Designing a minibinder against the helical surface of FliS

The binder covers a broad, mostly helical surface of the flagellar protein FliS from Rhodospirillaceae, where aliphatic and aromatic side chains lie among charged and polar ones and short loops border the site. The binder has 64 residues arranged in three helices.

Target sequence: MTNVAKALQAYGVARRAQPPLKVLVEVYDAVLTQVARAKVARVENRREDEFKCLSKATNILTEMDANLNRRDPDALAMTETLSRYYQTVIVQAHTAFRTKGDAGLDRYSSVHRQVLVMRDAWANLAGEPPLTAQEPHQEAVAG

Starting binder sequence: MAFSKLSKKERKELEELTEAINKEFGKKAKKAKGNDKKQKKLEKKAYSLFYVEDAYKRFKKLIS

Predicted complex (target, then binder):
Amino acid sequence: MTNVAKALQAYGVARRAQPPLKVLVEVYDAVLTQVARAKVARVENRREDEFKCLSKATNILTEMDANLNRRDPDALAMTETLSRYYQTVIVQAHTAFRTKGDAGLDRYSSVHRQVLVMRDAWANLAGEPPLTAQEPHQEAVAG
Amino acid sequence: MAFSKLSKKERKELEELTEAINKEFGKKAKKAKGNDKKQKKLEKKAYSLFYVEDAYKRFKKLIS
């Protein structure tokens, strides 16, 4: 295997996934991690840590929204849908923070689930393994 | 009841936005498995959603 071939593989260019798509999956994984940590901090009554984790998650989503390519008219309908998605997740994550009791925890779980669906959408495209195929929540819809 | 109804409506909006994007990139990618031409077309479409070089570099930095 040549040095060029090794460099391409180290760059993360599997032929089925471009480096930007793998980075996108990693960004969503970071959001999922921070939302999950915020929920745990809430359960443990660590409100400052909860806010720090929430802020990390919403900062990532804000940056993703800010970096959408709005100058490409062929992509505009999808970038507008994606922008609304990011803004809605941010709003609902803040709602979870402000909502007391189990309803707030339920909101964190709902946000986490929808970010996970999106993460796995990009993972399917990037050739990365999906997380939802391993989790019972989709199979628990029947029960 | 009114609060429960509003909460369900808000939850449904996020689900609908998520599903619209998942239909385009997640489900179509699953259906395109084994078809390199369709897969690359979807990848190029997803790739065009962001300012490529700078955006992904900034994203990597953000999650470091």

All structures and binding effects here come from computation, not measurement. Each variant is compared with the working design, the best one so far, which is initially the starting binder. Mutations always refer to the binder.

1. The F3E, L17Y, D36P variant is predicted to be a weaker binder than the working design. In helix 1, Y17 keeps the leucine's packing against target R84 and Y85 and adds T81, while positions 3 and 36 make little or no contact. Binder T18 loses its hydrogen bond to target Q114 and the N-terminal contacts rearrange, so the larger ring may be unsettling the helix. The variant is dropped.

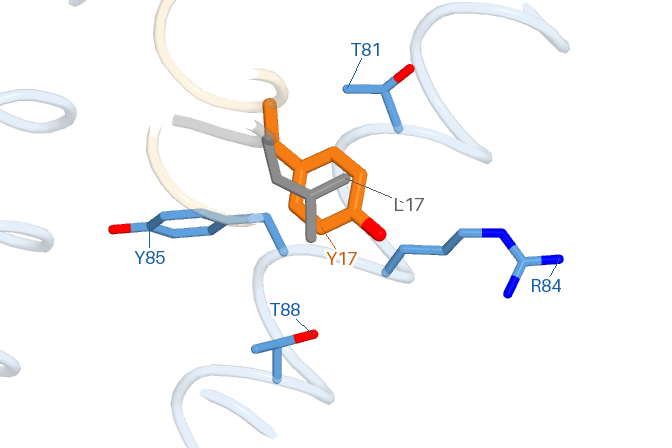
L17Y beside target T81, R84, Y85 and T88, with the old side chain gray, the new one orange and the target's residues blue. Dashes in these pictures mark polar contacts in a single prediction; the discussion ignores those that don't recur across predictions.

2. With E15N, Y56R and L62Q, computed binding comes out much weaker. In helix 3, R56 gains a salt bridge to target E26 but gives up the tyrosine's packing on P20. Q62 retains target I60 and loses E63, and N15 in helix 1 only grazes Q114. An exposed ion pair is probably poor payment for this lost packing, and none of the three is kept.

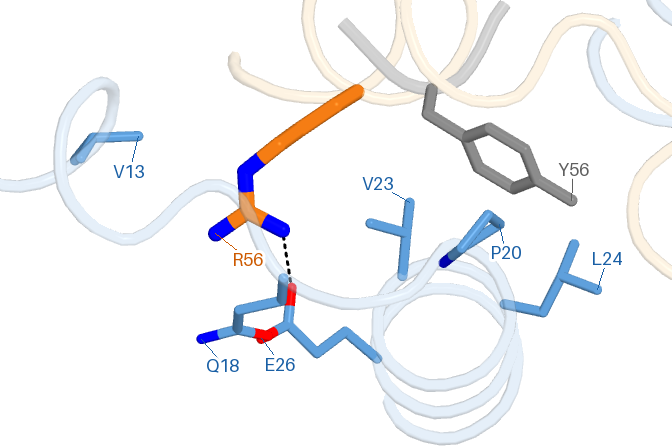
Y56R with target P20, V23, L24 and E26.

3. Together, R11V, L42H and L62F likely disfavor complex formation, and by a wide margin. No reliable bound arrangement emerges, so there are no new contacts to read. Binder R11 and L42 only brush the target, whereas L62 rests on its I60 and E63. Crowding by the phenylalanine or disruption of the binder's own fold could be responsible. The working design stands.

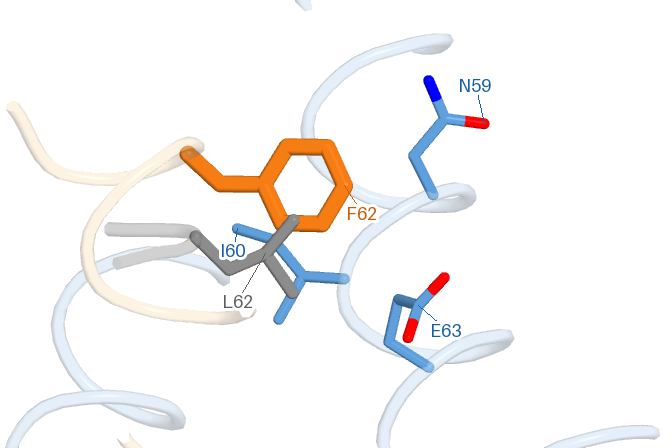
L62F with target N59, I60 and E63.

4. The combination L14T, L42M, L62I is predicted to reduce affinity sharply. Binder L14 sits among target Y85, T88, V89, Q92 and Q114; threonine hydrogen-bonds to Q92 but packs only against Q114. M42 remains peripheral, and I62 adds target N59 to its existing contacts. I suspect the small polar residue at 14 underfills a largely hydrophobic pocket, particularly as binder T18, I21 and N22 also lose contacts. The set is discarded.

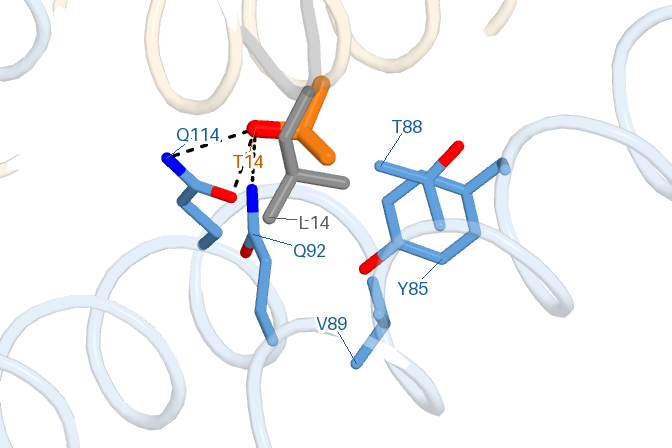
L14T among target Y85, T88, V89, Q92 and Q114.

5. With S7T, L14I and A29S, the modelled binder holds the target far less firmly. I14 reaches only target T88 and Q114, T7 loses the serine's hydrogen bond to R107, and S29 keeps L125 but not N124. Isoleucine is as hydrophobic as leucine, so shape may matter at 14: like threonine, it branches close to the backbone and misses target Y85 and V89. These mutations are left behind.

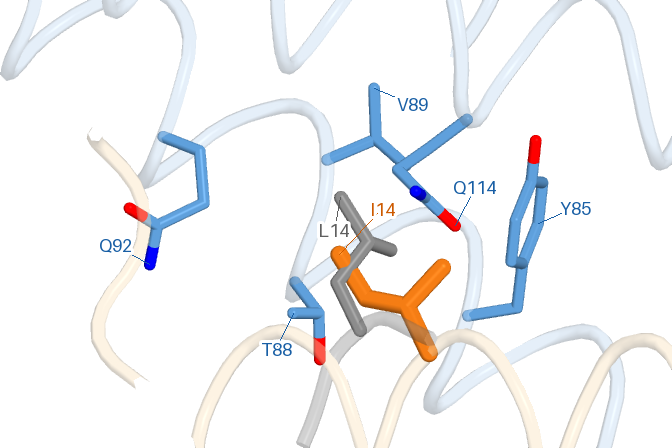
L14I among target Y85, T88, V89, Q92 and Q114.

6. The Q39N, Y51F, R58Q variant is a weaker binder in the prediction and is not retained. Binder Q39 no longer reaches the backbone of target L125 once shortened to asparagine, and Q58 lacks the arginine's hydrogen bond to N67. In the loop after helix 2, F51 loses all of the tyrosine's steady contacts, including a backbone pairing with target N67. Removing a hydroxyl cannot directly break that bond, which suggests the loop has moved.

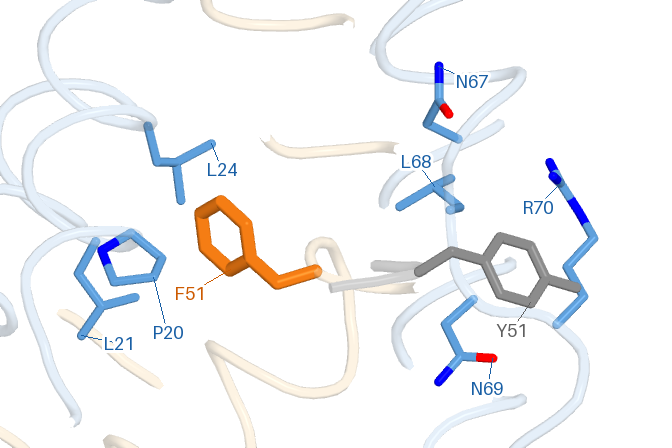
Y51F with target N67, L68, N69 and R70.

7. With E10F, E13Y and A55N, predicted binding comes out far weaker. The glutamates in helix 1 form salt bridges with target R107 and R84, respectively, and both are lost. The rings find packing around target Y85, and N55 hydrogen-bonds to N67, but the binder shifts and its L14 leaves target T88 and V89. The new contacts seem to come at the expense of the original fit, so the working design stays.

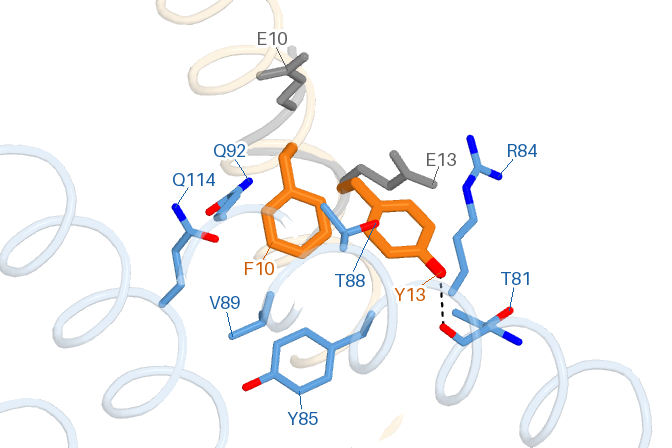
E10F and E13Y near target R84, Y85, T88, V89 and Q114, with the old binder laid onto the new pose.

8. E24Q, F25Q and F50A likely disfavor complex formation strongly, and the complex cannot be modelled with confidence. In the working design, E24 and F25 both touch target M78, F25 also meets W122 and L125, and loop residue F50 nestles against L24, M64, L68 and L82. Removing two aromatic rings from such hydrophobic surroundings is a plausible cause, though their shares cannot be separated. Nothing is carried forward.

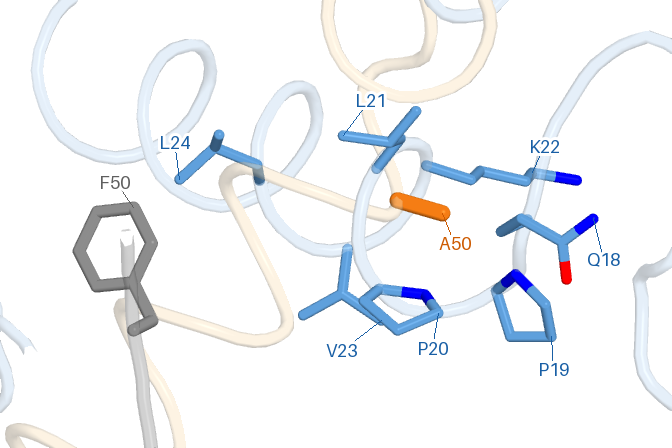
F50A near target P20, L21, V23 and L24, with the variant laid onto the earlier design's pose.

9. The E10N, E15Y, I63Y set is computed to be strongly affinity-reducing. N10 preserves the backbone hydrogen bond to target Q92 but has no charge to pair with R107, while Y15 still lies against Q114. At the end of helix 3, I63 contacts target E26, V27 and A30, and tyrosine keeps only V27. Both the missing charge and the ring's poorer fit may contribute, and the variant is set aside.

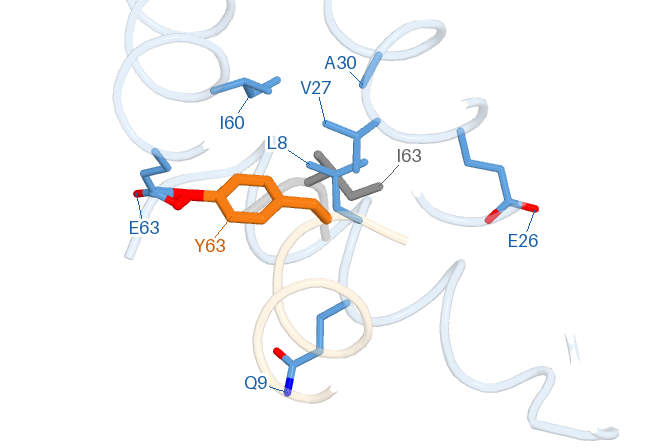
I63Y with target E26, V27, A30 and I60.

10. With F25I, Q39M and L62I, the binder is predicted to hold the target more firmly. I25 stays on target W122 and L125 while releasing M78. M39, in helix 2, exchanges a hydrogen bond to the backbone of target L125 for packing against that residue, and I62 keeps I60 and E63. Nonpolar cover for the target's leucine may be the benefit, but no mutation is tested alone. L62I also appears in variant 4, whose loss now points more toward its companions. All three enter the working design.

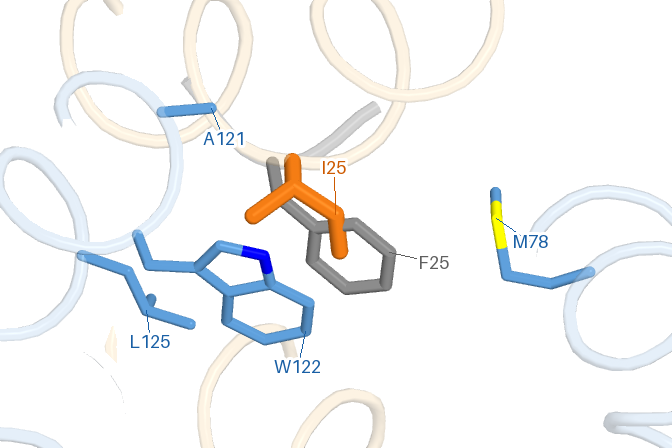
F25I with target M78, A121, W122 and L125.

11. The A29M, F50I, Y51T variant is predicted to be a much weaker binder than this new working design, with no dependable placement on the target. Binder A29 lies close against target N124 and L125, where methionine may lack room. F50 now contacts target L24, M64, N67, L68 and W122, and Y51 pairs with the backbone of N67. Two smaller, beta-branched residues may be unable to reproduce that loop's fit. The variant is dropped.

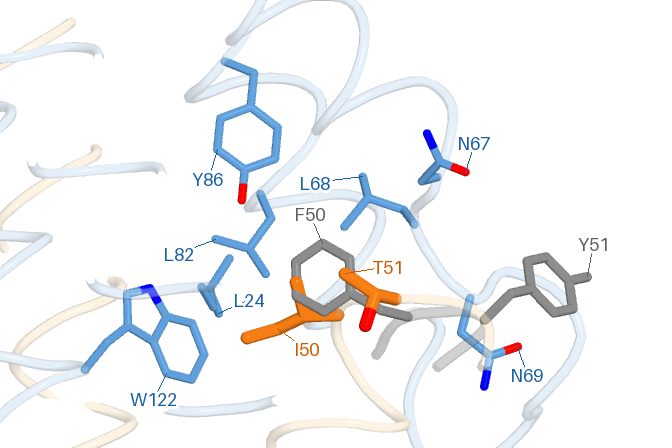
F50I and Y51T with target L24, N67, L68, N69, L82 and W122.

12. With L17S, A55L and R58V, modelled binding comes out much weaker. S17 gives up the leucine's packing on target R84 and scarcely reaches Y85, and binder I21 and E24 come away from M78. In helix 3, L55 spreads onto target E63 and M64, while V58 trades the N67 hydrogen bond for contact with E63. The added packing apparently cannot make up for a loosened helix 1, and the working design is unchanged.

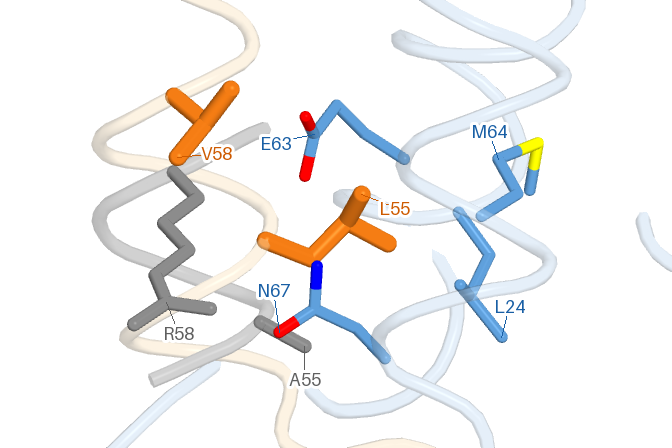
A55L and R58V with target L24, E63, M64 and N67.

13. G26M, A55V and F59I likely disfavor complex formation. M26 gains packing on target N124, but binder A29 and K30 lose theirs, and V55 simply keeps N67. The clearest change is in helix 3, where F59 spans target L24, V27, M64 and N67 and isoleucine reaches only V27 and I60. The broad ring probably fills this hollow better, so far as a triple mutant can tell us. None is adopted.

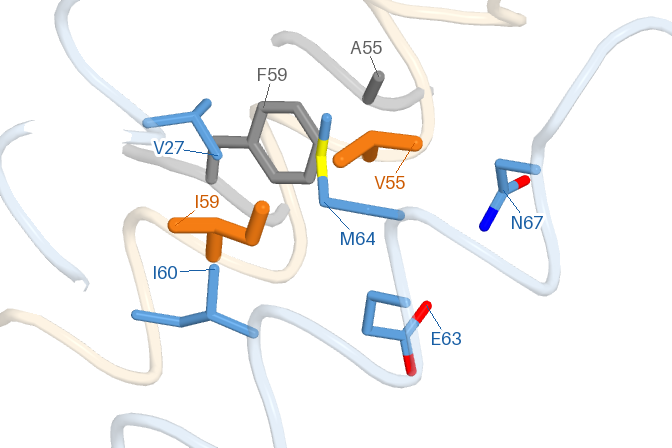
F59I and A55V with target V27, I60, M64 and N67, with the old binder laid onto the new pose.

14. The F3T, G26N, M39F combination is predicted to lower affinity greatly. Position 3 still has no steady contact, and N26 gains a hydrogen bond to target N124. F39 moves from target L125 to L21 and A126, and binder E43 also loses L125. A rigid ring may cover that leucine less well than flexible methionine does, although replacing the glycine could also matter. The working design keeps M39 and the rest.

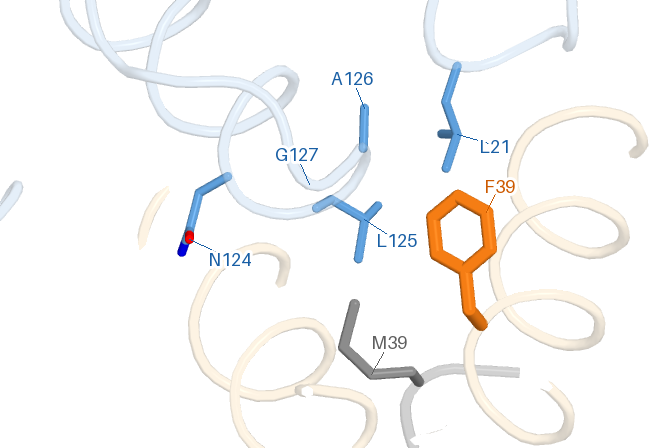
M39F with target L21, N124, L125 and A126.

15. With E10V, L17M and L42F, the binder is expected to hold the target far less firmly, and its position becomes uncertain. Valine cannot replace the salt bridge from binder E10 to target R107. The other mutations alter leucines that rest on target R84 and Y85 (position 17) and L125 (position 42). The lost charge would fit variants 7 and 9, but there is no trustworthy structure to check it against. The set is discarded.

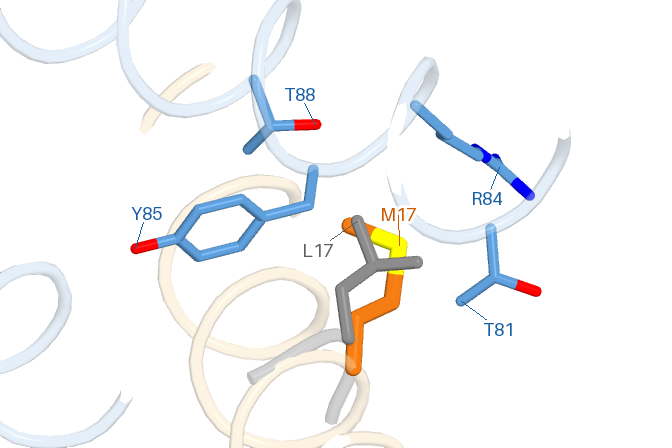
L17M with target T81, R84, Y85 and T88.

16. The E15Q, T18L, E53A variant is a far weaker binder by prediction and yields no convincing complex. Binder T18 hydrogen-bonds to target Q114 while packing against Y85 and V117, and E15 also leans on Q114; E53 has no steady contact. Leucine at 18 removes the hydroxyl and adds bulk, which may be hard to accommodate in this partly polar spot. The working design stands.

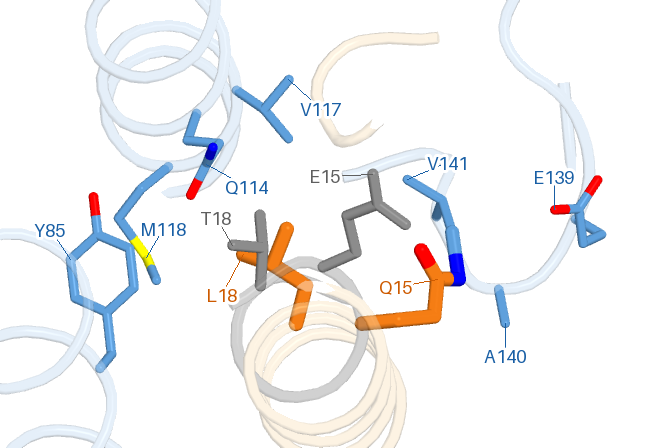
T18L and E15Q with target Y85, Q114, V117 and M118.

17. With F3Y, Y47M and D54N, computed binding comes out about equal to the working design's. M47, in helix 2, maintains the tyrosine's contact with target L21 and adds Q18. Y3 just brushes target T99, and N54 stays clear of the interface. Elsewhere, binder R58 gains a salt bridge to target E63, and binder I21 loses target Y85. These positions seem tolerant of such changes, but without a gain they are not kept.

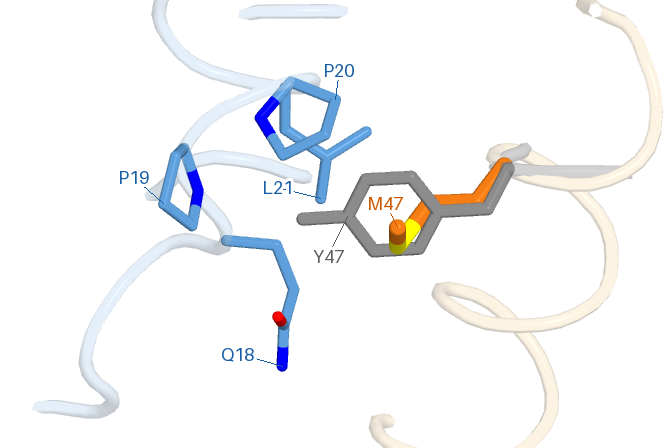
Y47M with target Q18, P19, P20 and L21.

18. R11Y, E15S and S64D likely disfavor complex formation severely, leaving no well-defined binding mode. The old contacts explain little: binder R11 only skims target Q92, R107 and S110, E15 packs on Q114, and S64 has no steady partner. Altered charge or helix stability could be involved, since serine favors helices less than glutamate does. The variant is set aside.

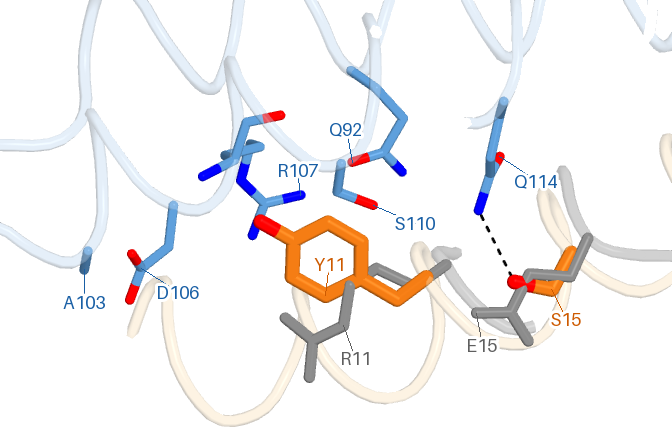
R11Y and E15S with target Q92, R107, S110 and Q114.

19. The K40A, S48K, L49I combination is predicted to enhance affinity. At the end of helix 2, K48 adds a salt bridge to target D74, and both 48 and 49 keep their backbone hydrogen bonds to N69. I49 retains target M78 and T79 but releases L82 and W122, while position 40 stays off the interface. Binder I25 picks up target M78, and binder R58 loses its hydrogen bond to N67. The new ion pair is an attractive explanation, though it is not isolated. All three are carried forward.

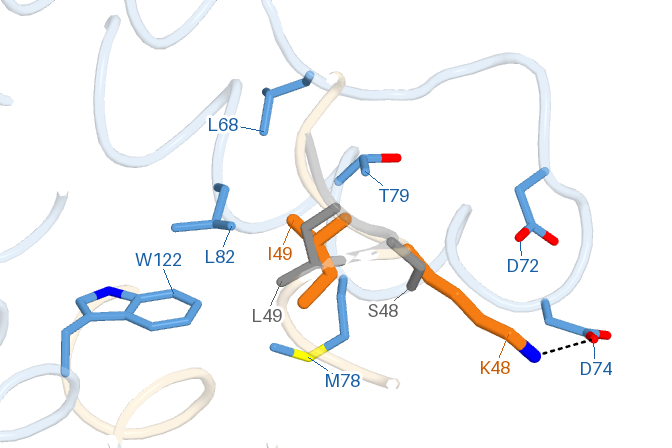
L49I and S48K with target D74, M78, T79, L82 and W122.

Variant 19 is the best design overall, with a confidently modelled interface and stronger predicted binding than the start. It carries F25I, Q39M, K40A, S48K, L49I and L62I.

Final binder sequence: MAFSKLSKKERKELEELTEAINKEIGKKAKKAKGNDKKMAKLEKKAYKIFYVEDAYKRFKKIIS

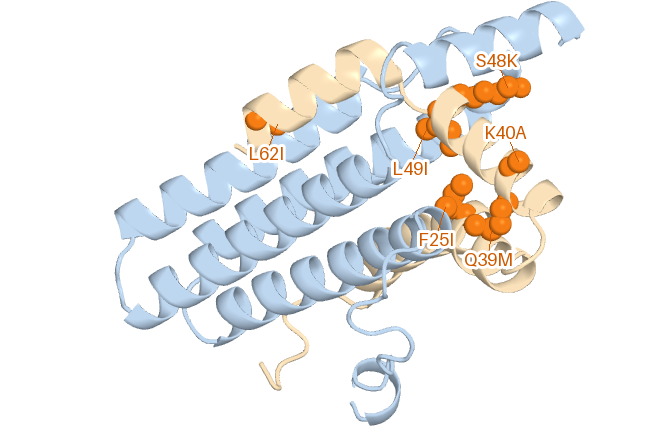
The final complex, with the target pale blue, the binder pale orange and the side chains that differ from the start shown as orange spheres.

Since the mutations come in threes, preferences at single positions remain inferences. Along helix 1, the predictions favor leucine at 14 in the pocket around target Y85 and V89, leucine at 17, and a compact hydrogen-bonding threonine at 18 facing target Q114. They favor glutamate at 10 opposite target R107, and every variant replacing binder E15 also fares much worse. Target W122 and L125 are well served by isoleucine at 25, with methionine at 39 and a small alanine at 29 also covering L125.

In the binder's second half, the predictions favor lysine at 48 near target D74, an aliphatic residue at 49, and intact backbone pairing with target N67 and N69. Aromatic residues are preferred at 50, 51, 56 and 59, with F50 and F59 spanning the hydrophobic surface around target M64, and isoleucines at 62 and 63 lying against I60. The changes to avoid are those that shrink these anchors, put beta-branched residues at 14, or force rings into aliphatic sites such as 62 and 63. In these models, an extra hydrogen bond or salt bridge looks most useful when the surrounding fit survives.